# Reshaping an antibody against a DUF4351 protein

The surface this antibody covers is built from helices and neighbouring loops, and it mixes hydrophobic side chains with a few charged ones. It belongs to a DUF4351 domain-containing protein from Fimbriiglobus ruber, and the sequence used here may be just one domain of that protein. The binder is an Fv, a pair of heavy-chain and light-chain variable domains. Every structure and every change in binding described here comes from computation, with nothing measured at the bench.

Target sequence: MEMTESQVVNEWISRGEARGRLVGRRQSLLRLLTKRFSGAVPDEVVRFINEQESPEVLDHWFDAAVEVYTFPQFLAVLKM

Starting design: VH: EVQLQESGPSLVKPSQTLSLTCSVTGDSVSSNVWSWIRKFPGNKLEYMGYIIQKGNTYYHPSLKSRISITRDTSKNQYYLQLNSVTTEDTATYYCASGDGSVWGAGTTVTVSS VL: DIVLTQSPATLSVTPGDSVSLSCRASQSVFFALHWYQQKSHESPRLLIKYISTRESGIPSRFSGSGSGTDFTLSINSVETEDFGMYFCQQTDEEPYTFGGGTKLEIK

Here is the predicted structure of the unmutated complex.
């Protein structure tokens, strides 16, 4: 059974909103890391963060980036 | 520009305490992570430990009973104490920023009778 | 403790040669693998952090690659100032550890 035209449009809007929330969270986390740890975030770490699809995990990583004192401590959280 | 310089004795007798100072210029000692690393004869490097901005420390497990890293914000210095040294503690000692981007010149310490 | 095994122990080359230095970890070190150069009578100098990110001021002839447990430092067209010791370091798990080093020497 095919979705109605209205159901297709509503699904596109919902996907766009979810994608926007992910992009925003990723960008905020990367900016925080740059400010806290003096310079560019390593390319491998940027890629790892940008591959995360869970807004809840990104929020957890952001909280960790506020709380830790060293970049290795932050990476330990990413690993979990 | 951040600069680090080690100072302390070059000769220490077995069973004594090795005490070293790292003088920090160009940054506050309380605003960064600071570490001690040593290099043994034969080119083996050992990460001894570090002190974080809050003042908490991490120590290598094999040194945990003998090591202390402290700081003095008024002098902008941080310190290494290593108790009960043996000839196996003979090494060049470096202070460094926590991320390894800045190192002192190193100070060679010989433990000998 | 995570053991880092560097090979070869010594690498003899002529200026202008390109070389690769190996570092193998006893377990995955995630992204936390770094490379240092140390010349005679000098302190270590950070070259590459987090596998492939060149430290500021390091010439582009130095590059890093690898993943998980196997890592490589590459030097394209070795210059006379490049001779010395090279160490890898992991900061994935405490205690942080260094490899045993590779000596790069003139043939």
């Amino acid at each position: 059974m095919e979705m109605t035209e209205s159901q297709v449009v509503n699904e596109w809007i919902s996907r766009g909103e979810a994608r926007g929330r992910l992009v925003g969270r990723r960008q905020s986390l990367l900016r925080l890391l740059t400010k806290r740890f003096s310079g560019a975030v390593p390319d491998e770490v940027v890629r790892f963060i940008n591959e995360q699809e869970s807004p809840e995990v990104l929020d957890h990583w952001f909280d960790a980036a506020v709380e830790v004192y060293t970049f290795p401590q932050f990476l330990a959280v990413l690993k979990m | 520009e951040v600069q680090l310089q080690e100072s302390g004795p070059s000769l220490v007798k077995p069973s004594q305490t090795l005490s070293l100072t790292c003088s920090v210029t160009g940054d506050s000692v309380s605003s960064n992570v600071w570490s001690w690393i040593r290099k043994f004869p034969g080119n083996k490097l050992e990460y001894m430990g570090y002190i974080i901005q809050k003042g908490n420390t991490y120590y290598h497990p094999s040194l945990k009973s003998r090591i202390s890293i402290t700081r003095d914000t008024s002098k902008n210095q941080y310190y290494l104490q290593l108790n009960s040294v043996t000839t196996e503690d003979t090494a060049t000692y470096y202070c460094a920023s926590g991320d390894g981007s800045v190192w002192g010149a190193g100070t060679t310490v010989t433990v000998s009778s | 403790d995570i053991v880092l095994t560097q090979s070869p122990a010594t690498l003899s080359v002529t200026p202008g040669d390109s070389v690769s230095l190996s570092c193998r970890a006893s377990q995955s070190v995630f992204f936390a693998l770094h490379w240092y150069q140390q010349k005679s009578h000098e302190s270590p100098r950070l070259l590459i952090k987090y596998i492939s990110t060149r430290e500021s001021g390091i010439p582009s002839r130095f590059s890093g690659s690898g993943s998980g447990t196997d890592f490589t430092l590459s030097i394209n067209s070795v210059e006379t100032e490049d001779f010395g010791m090279y160490f890898c370091q992991q900061t994935d798990e405490e205690p942080y550890t260094f490899g045993g080093g590779t000596k790069l020497e003139i043939k």

Residues are numbered sequentially along each chain, without an antibody numbering scheme. In the starting model, the heavy chain meets target Y69 and T70 in a loop. The light chain spans two stretches of the target, one from P42 to F48 and the other from F71 to K79. Each mutant is built on the baseline, the best design so far, and compared with it.

1. Is light-chain F30L bad news for binding? Yes, the prediction is much worse, so the baseline stays. In CDR-L1, F30 rests against target F48, L78 and the side chain of K79. With leucine, the model cannot place the antibody reliably, so there are no new contacts to read. Leucine is still hydrophobic, which suggests that this patch needs the size or flat face of the ring.

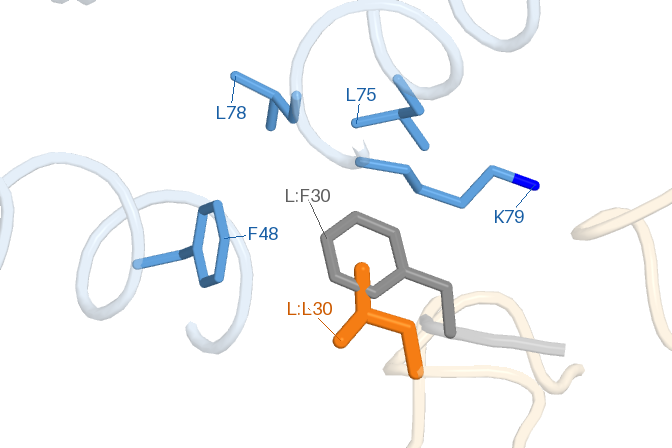
Light-chain F30L beside target F48, L75, L78 and K79, with the old side chain in gray, the new one in orange and target residues in blue. Throughout, dashed lines are the polar contacts of just the one model drawn; only those that persist from model to model count as bonds in the text.

2. How does light-chain F31S rank against the baseline? Far below it in predicted binding, and it is dropped. F31, the next residue in CDR-L1, lies against target E44, V45 and F48, whereas the serine mutant has no dependable binding pose. A small polar side chain probably leaves the greasy surface of V45 and F48 uncovered.

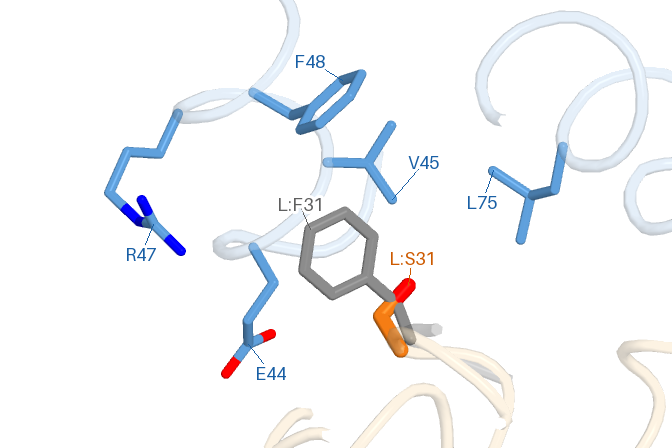
Light-chain F31S, laid onto the baseline's pose, near target E44, V45, R47, F48 and L75.

3. Is light-chain F31M likely to hurt the interaction? No, it is predicted to help, and this mutant becomes the baseline. Methionine keeps the contacts with target E44, V45 and F48 and also reaches L75. Elsewhere, light-chain Y96 comes against target P72, while light-chain D92 loses its packing with target K79 but keeps their salt bridge. A long, flexible side chain may follow this surface better than a rigid ring does.

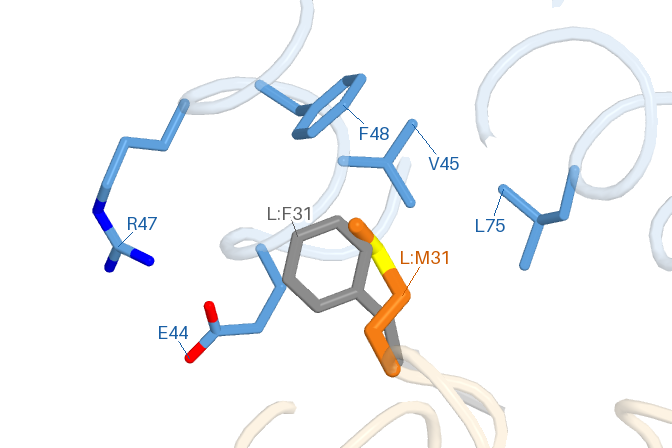
Light-chain F31M with target E44, V45, R47, F48 and L75.

4. Does light-chain M31I gain affinity? No, predicted affinity falls, and methionine stays. Isoleucine still touches target E44 and L75 but loses V45 and F48, and the contact between light-chain Y96 and target P72 goes too. Being hydrophobic seems insufficient here: isoleucine is shorter and branches next to the backbone, which may keep it from spanning the patch.

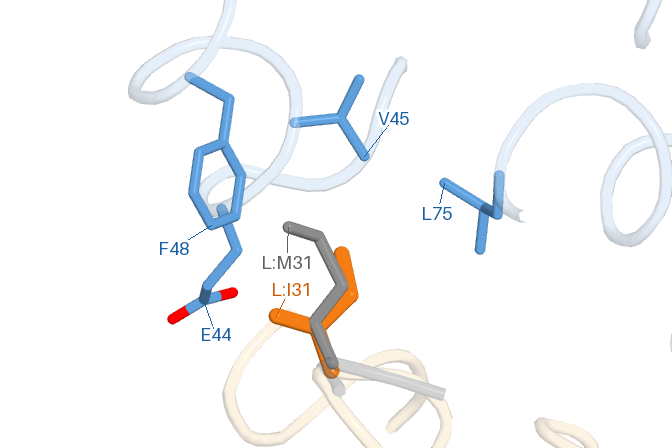
Light-chain M31I with target E44, V45, F48 and L75.

5. Does light-chain S52F spell trouble for binding? Yes, the computed drop is large, and the replacement is discarded. S52 in CDR-L2 forms a hydrogen bond with target E44, and the phenylalanine mutant yields no trustworthy complex. The ring cannot make that bond and is much bulkier, so lost polarity, crowding or both could be responsible.

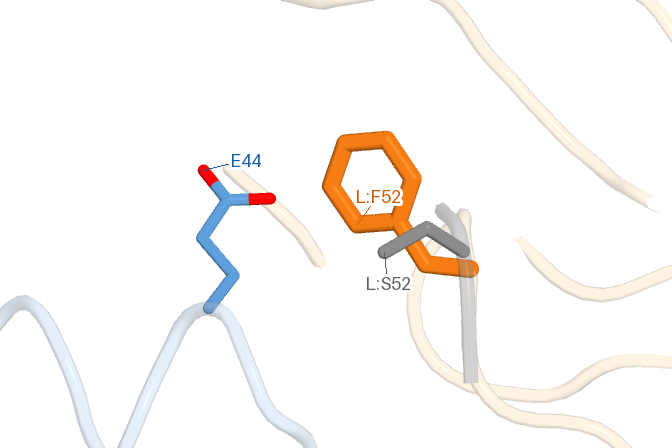
Light-chain S52F next to target E44.

6. Where does heavy-chain Q53Y stand relative to the baseline? About level in predicted binding, so glutamine is retained. In the baseline, this CDR-H2 residue hydrogen-bonds to the backbone of target Y69. Tyrosine instead leans against Y69 and hydrogen-bonds to target R36. The two arrangements appear to be worth about the same.

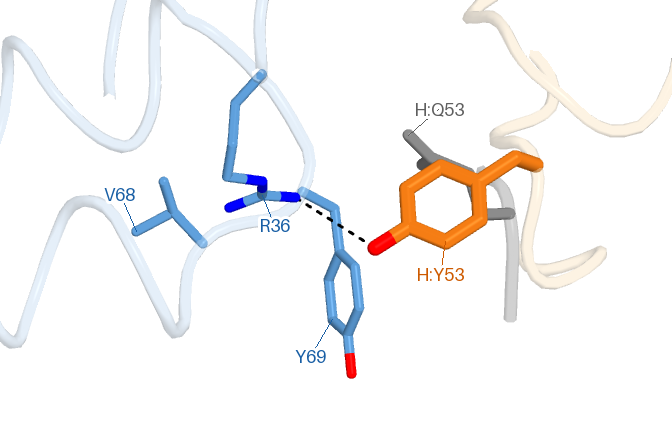
Heavy-chain Q53Y with target R36, V68 and Y69.

7. Are heavy-chain G98F and light-chain D92I, made together, likely to harm the interaction? No, the pair is predicted to improve it, and both enter the baseline. G98 in CDR-H3 has no consistent contact, whereas phenylalanine covers target T70 and P72. In CDR-L3, isoleucine gives up the salt bridge to target K79 and nestles against L75, A76 and K79, whose long side chain offers hydrocarbon surface as well as charge.

The rest of the light chain adjusts. Its S28 gains a backbone hydrogen bond to target K79, and its T91 meets target P72. Meanwhile, light-chain M31, I51 and T53 lose their packing with target L75, E44 and P42, respectively. Added hydrophobic contact plausibly outweighs the losses, but neither replacement can be credited alone.

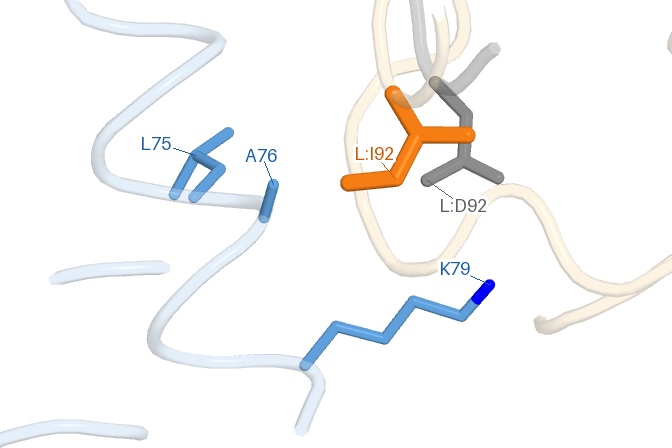
Light-chain D92I with target L75, A76 and K79.

8. Is heavy-chain F98Y an affinity-raising replacement? No, modelled affinity goes down, and phenylalanine stays. Both rings sit against target T70 and P72, so the contacts do not explain the difference. One possibility is that the added hydroxyl is partly buried without a good partner.

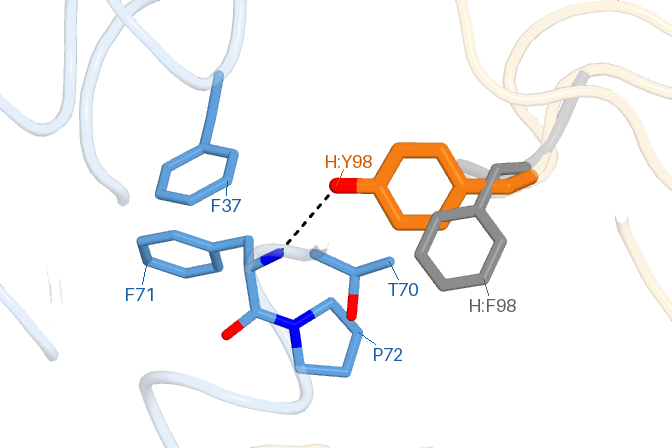
Heavy-chain F98Y with target F37, T70, F71 and P72.

9. Is light-chain Y50N bad for binding? Yes, it is predicted to be very bad, and it is not kept. This CDR-L2 tyrosine touches target P42, F71 and L75, bridging the two stretches under the light chain. With asparagine, the antibody's placement becomes uncertain. A short amide presumably cannot replace a broad ring among these nonpolar residues.

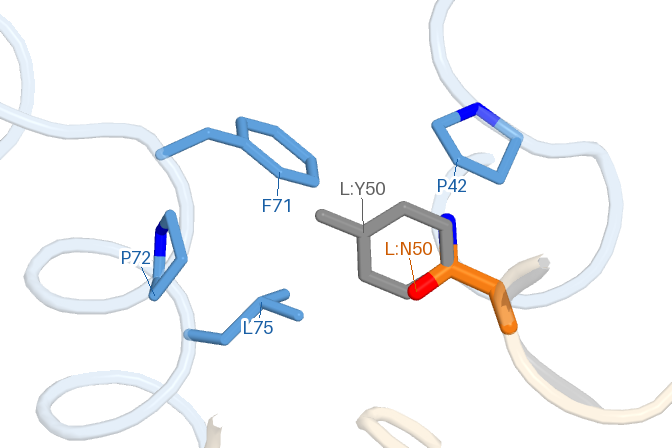
Light-chain Y50N, laid onto the baseline's pose, near target P42, F71, P72 and L75.

10. How does light-chain S28D compare with the baseline? Predicted binding is roughly equal, so serine stays. Aspartate in this CDR-L1 position preserves the backbone hydrogen bond to target K79 and adds some packing against it. Although the charges are opposite, no salt bridge appears. A bond made through the backbone can survive a change of side chain, which may explain the tolerance.

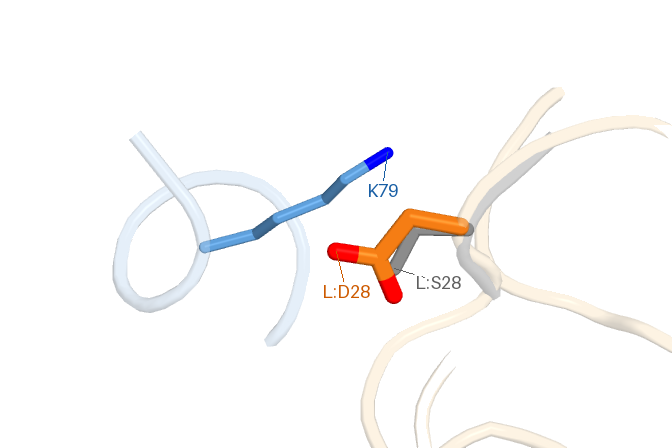
Light-chain S28D beside target K79.

11. Should we expect light-chain F30V to hurt the interaction? Yes, severely according to the prediction, and the baseline is unchanged. The ring's contacts with target F48, L78 and K79 give way to a complex the model cannot settle on. Valine and leucine both fare badly here, strengthening the inference that a smaller aliphatic group cannot fill this spot.

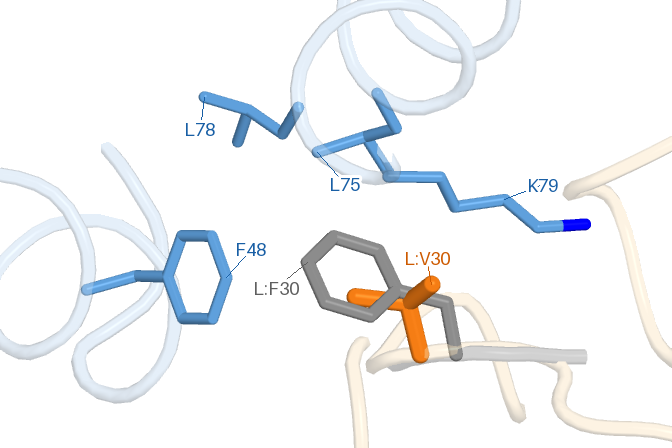
Light-chain F30V with target F48, L75, L78 and K79.

12. Does light-chain I51Y improve affinity? No, it lowers predicted affinity and is set aside. I51 in CDR-L2 only grazes target E44, while tyrosine makes fuller contact with it. That gain does not account for the result, though covering a charged group without pairing its charge can carry a cost.

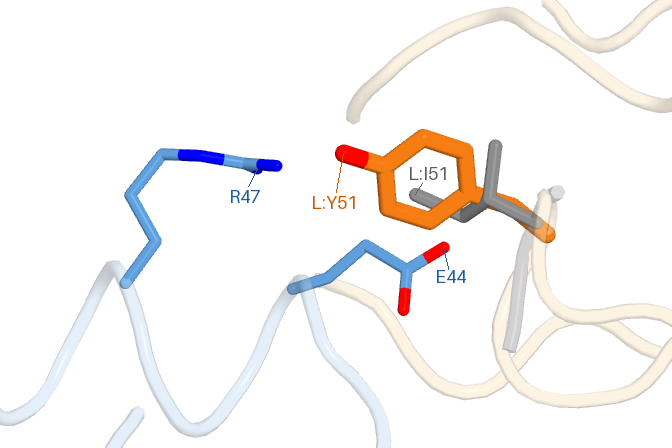
Light-chain I51Y with target E44 and R47.

13. Is the combination of light-chain S28V and M31L bad news for binding? Yes, predicted binding falls sharply, and neither replacement is carried forward. V28 keeps the backbone hydrogen bond to target K79. L31 holds on to target E44 and V45 but loses F48, which isoleucine also lost. That makes position 31 the likelier culprit, although this double mutant cannot separate the two effects.

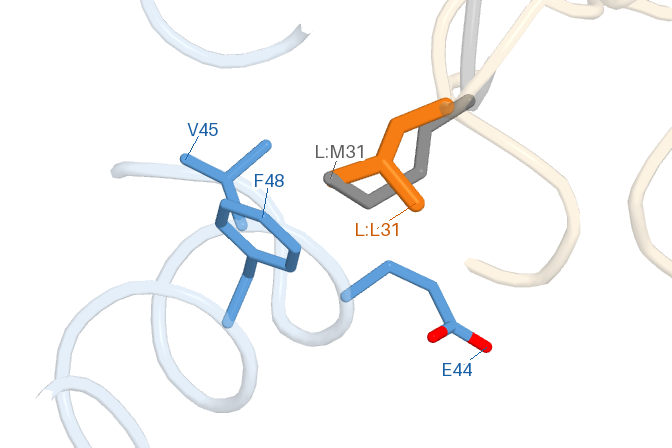
Light-chain M31L with target E44, V45 and F48.

14. How should light-chain Y50F be ranked? Below the baseline in computed binding, so tyrosine remains. Phenylalanine touches the same target residues, P42, F71 and L75, leaving the decline unexplained by contacts. Taken with the much larger loss for asparagine, this suggests that the ring does much of the work and the hydroxyl adds something further.

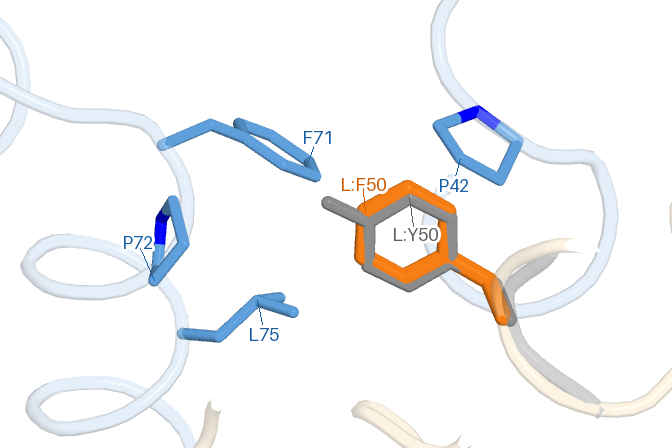
Light-chain Y50F with target P42, F71, P72 and L75.

15. Is heavy-chain V33K likely to weaken the interaction? No, it is predicted to strengthen it, and the mutant becomes the baseline. V33 in CDR-H1 touches target T70 in the starting design but no longer does so consistently. Lysine restores that contact. No salt bridge appears, so its longer reach is a more likely explanation than its charge.

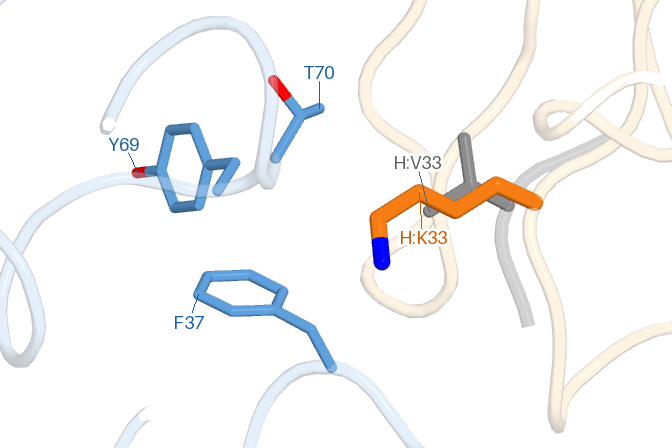
Heavy-chain V33K with target F37, Y69 and T70.

The best design overall carries heavy-chain V33K and G98F with light-chain F31M and D92I. Its predicted binding is far better than that of the starting design, and its interface is modelled with confidence.

Final design: VH: EVQLQESGPSLVKPSQTLSLTCSVTGDSVSSNKWSWIRKFPGNKLEYMGYIIQKGNTYYHPSLKSRISITRDTSKNQYYLQLNSVTTEDTATYYCASFDGSVWGAGTTVTVSS VL: DIVLTQSPATLSVTPGDSVSLSCRASQSVFMALHWYQQKSHESPRLLIKYISTRESGIPSRFSGSGSGTDFTLSINSVETEDFGMYFCQQTIEEPYTFGGGTKLEIK

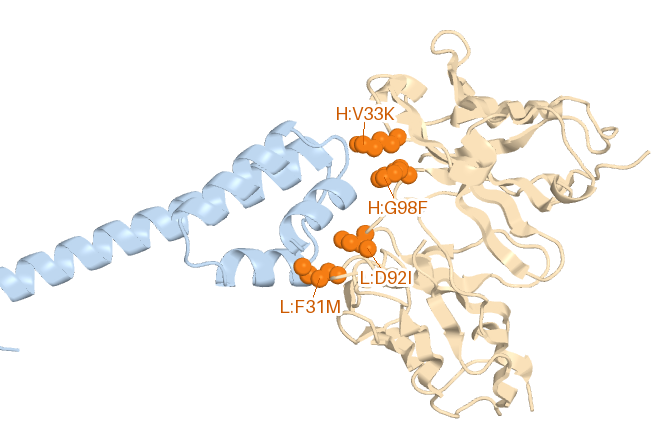
The whole final complex, with the target in pale blue, the binder in pale orange and side chains that differ from the start as orange spheres.

What does this target want from a binder? The predictions favor closely fitted hydrophobic side chains on the light chain: phenylalanine at 30 against target F48, L78 and K79, methionine at 31 across target E44, V45 and F48, and tyrosine at 50 against target P42, F71 and L75. They also favor a small hydrogen-bonding serine at light-chain 52, facing target E44.

On the heavy chain, they favor the reach of lysine at 33 toward target T70. Phenylalanine at heavy-chain 98, over target T70 and P72, is favored as a pair with isoleucine at light-chain 92, against target L75, A76 and K79. Heavy-chain 53 and light-chain 28 each tolerate the single replacement tested there.

The predictions argue against shrinking the rings at light-chain 30 and 50, putting small polar or branched residues at light-chain 31, and adding aromatic bulk at light-chain 51 or 52. Even swapping phenylalanine and tyrosine has a predicted cost, with the hydroxyl preferred at light-chain 50 and disfavored at heavy-chain 98.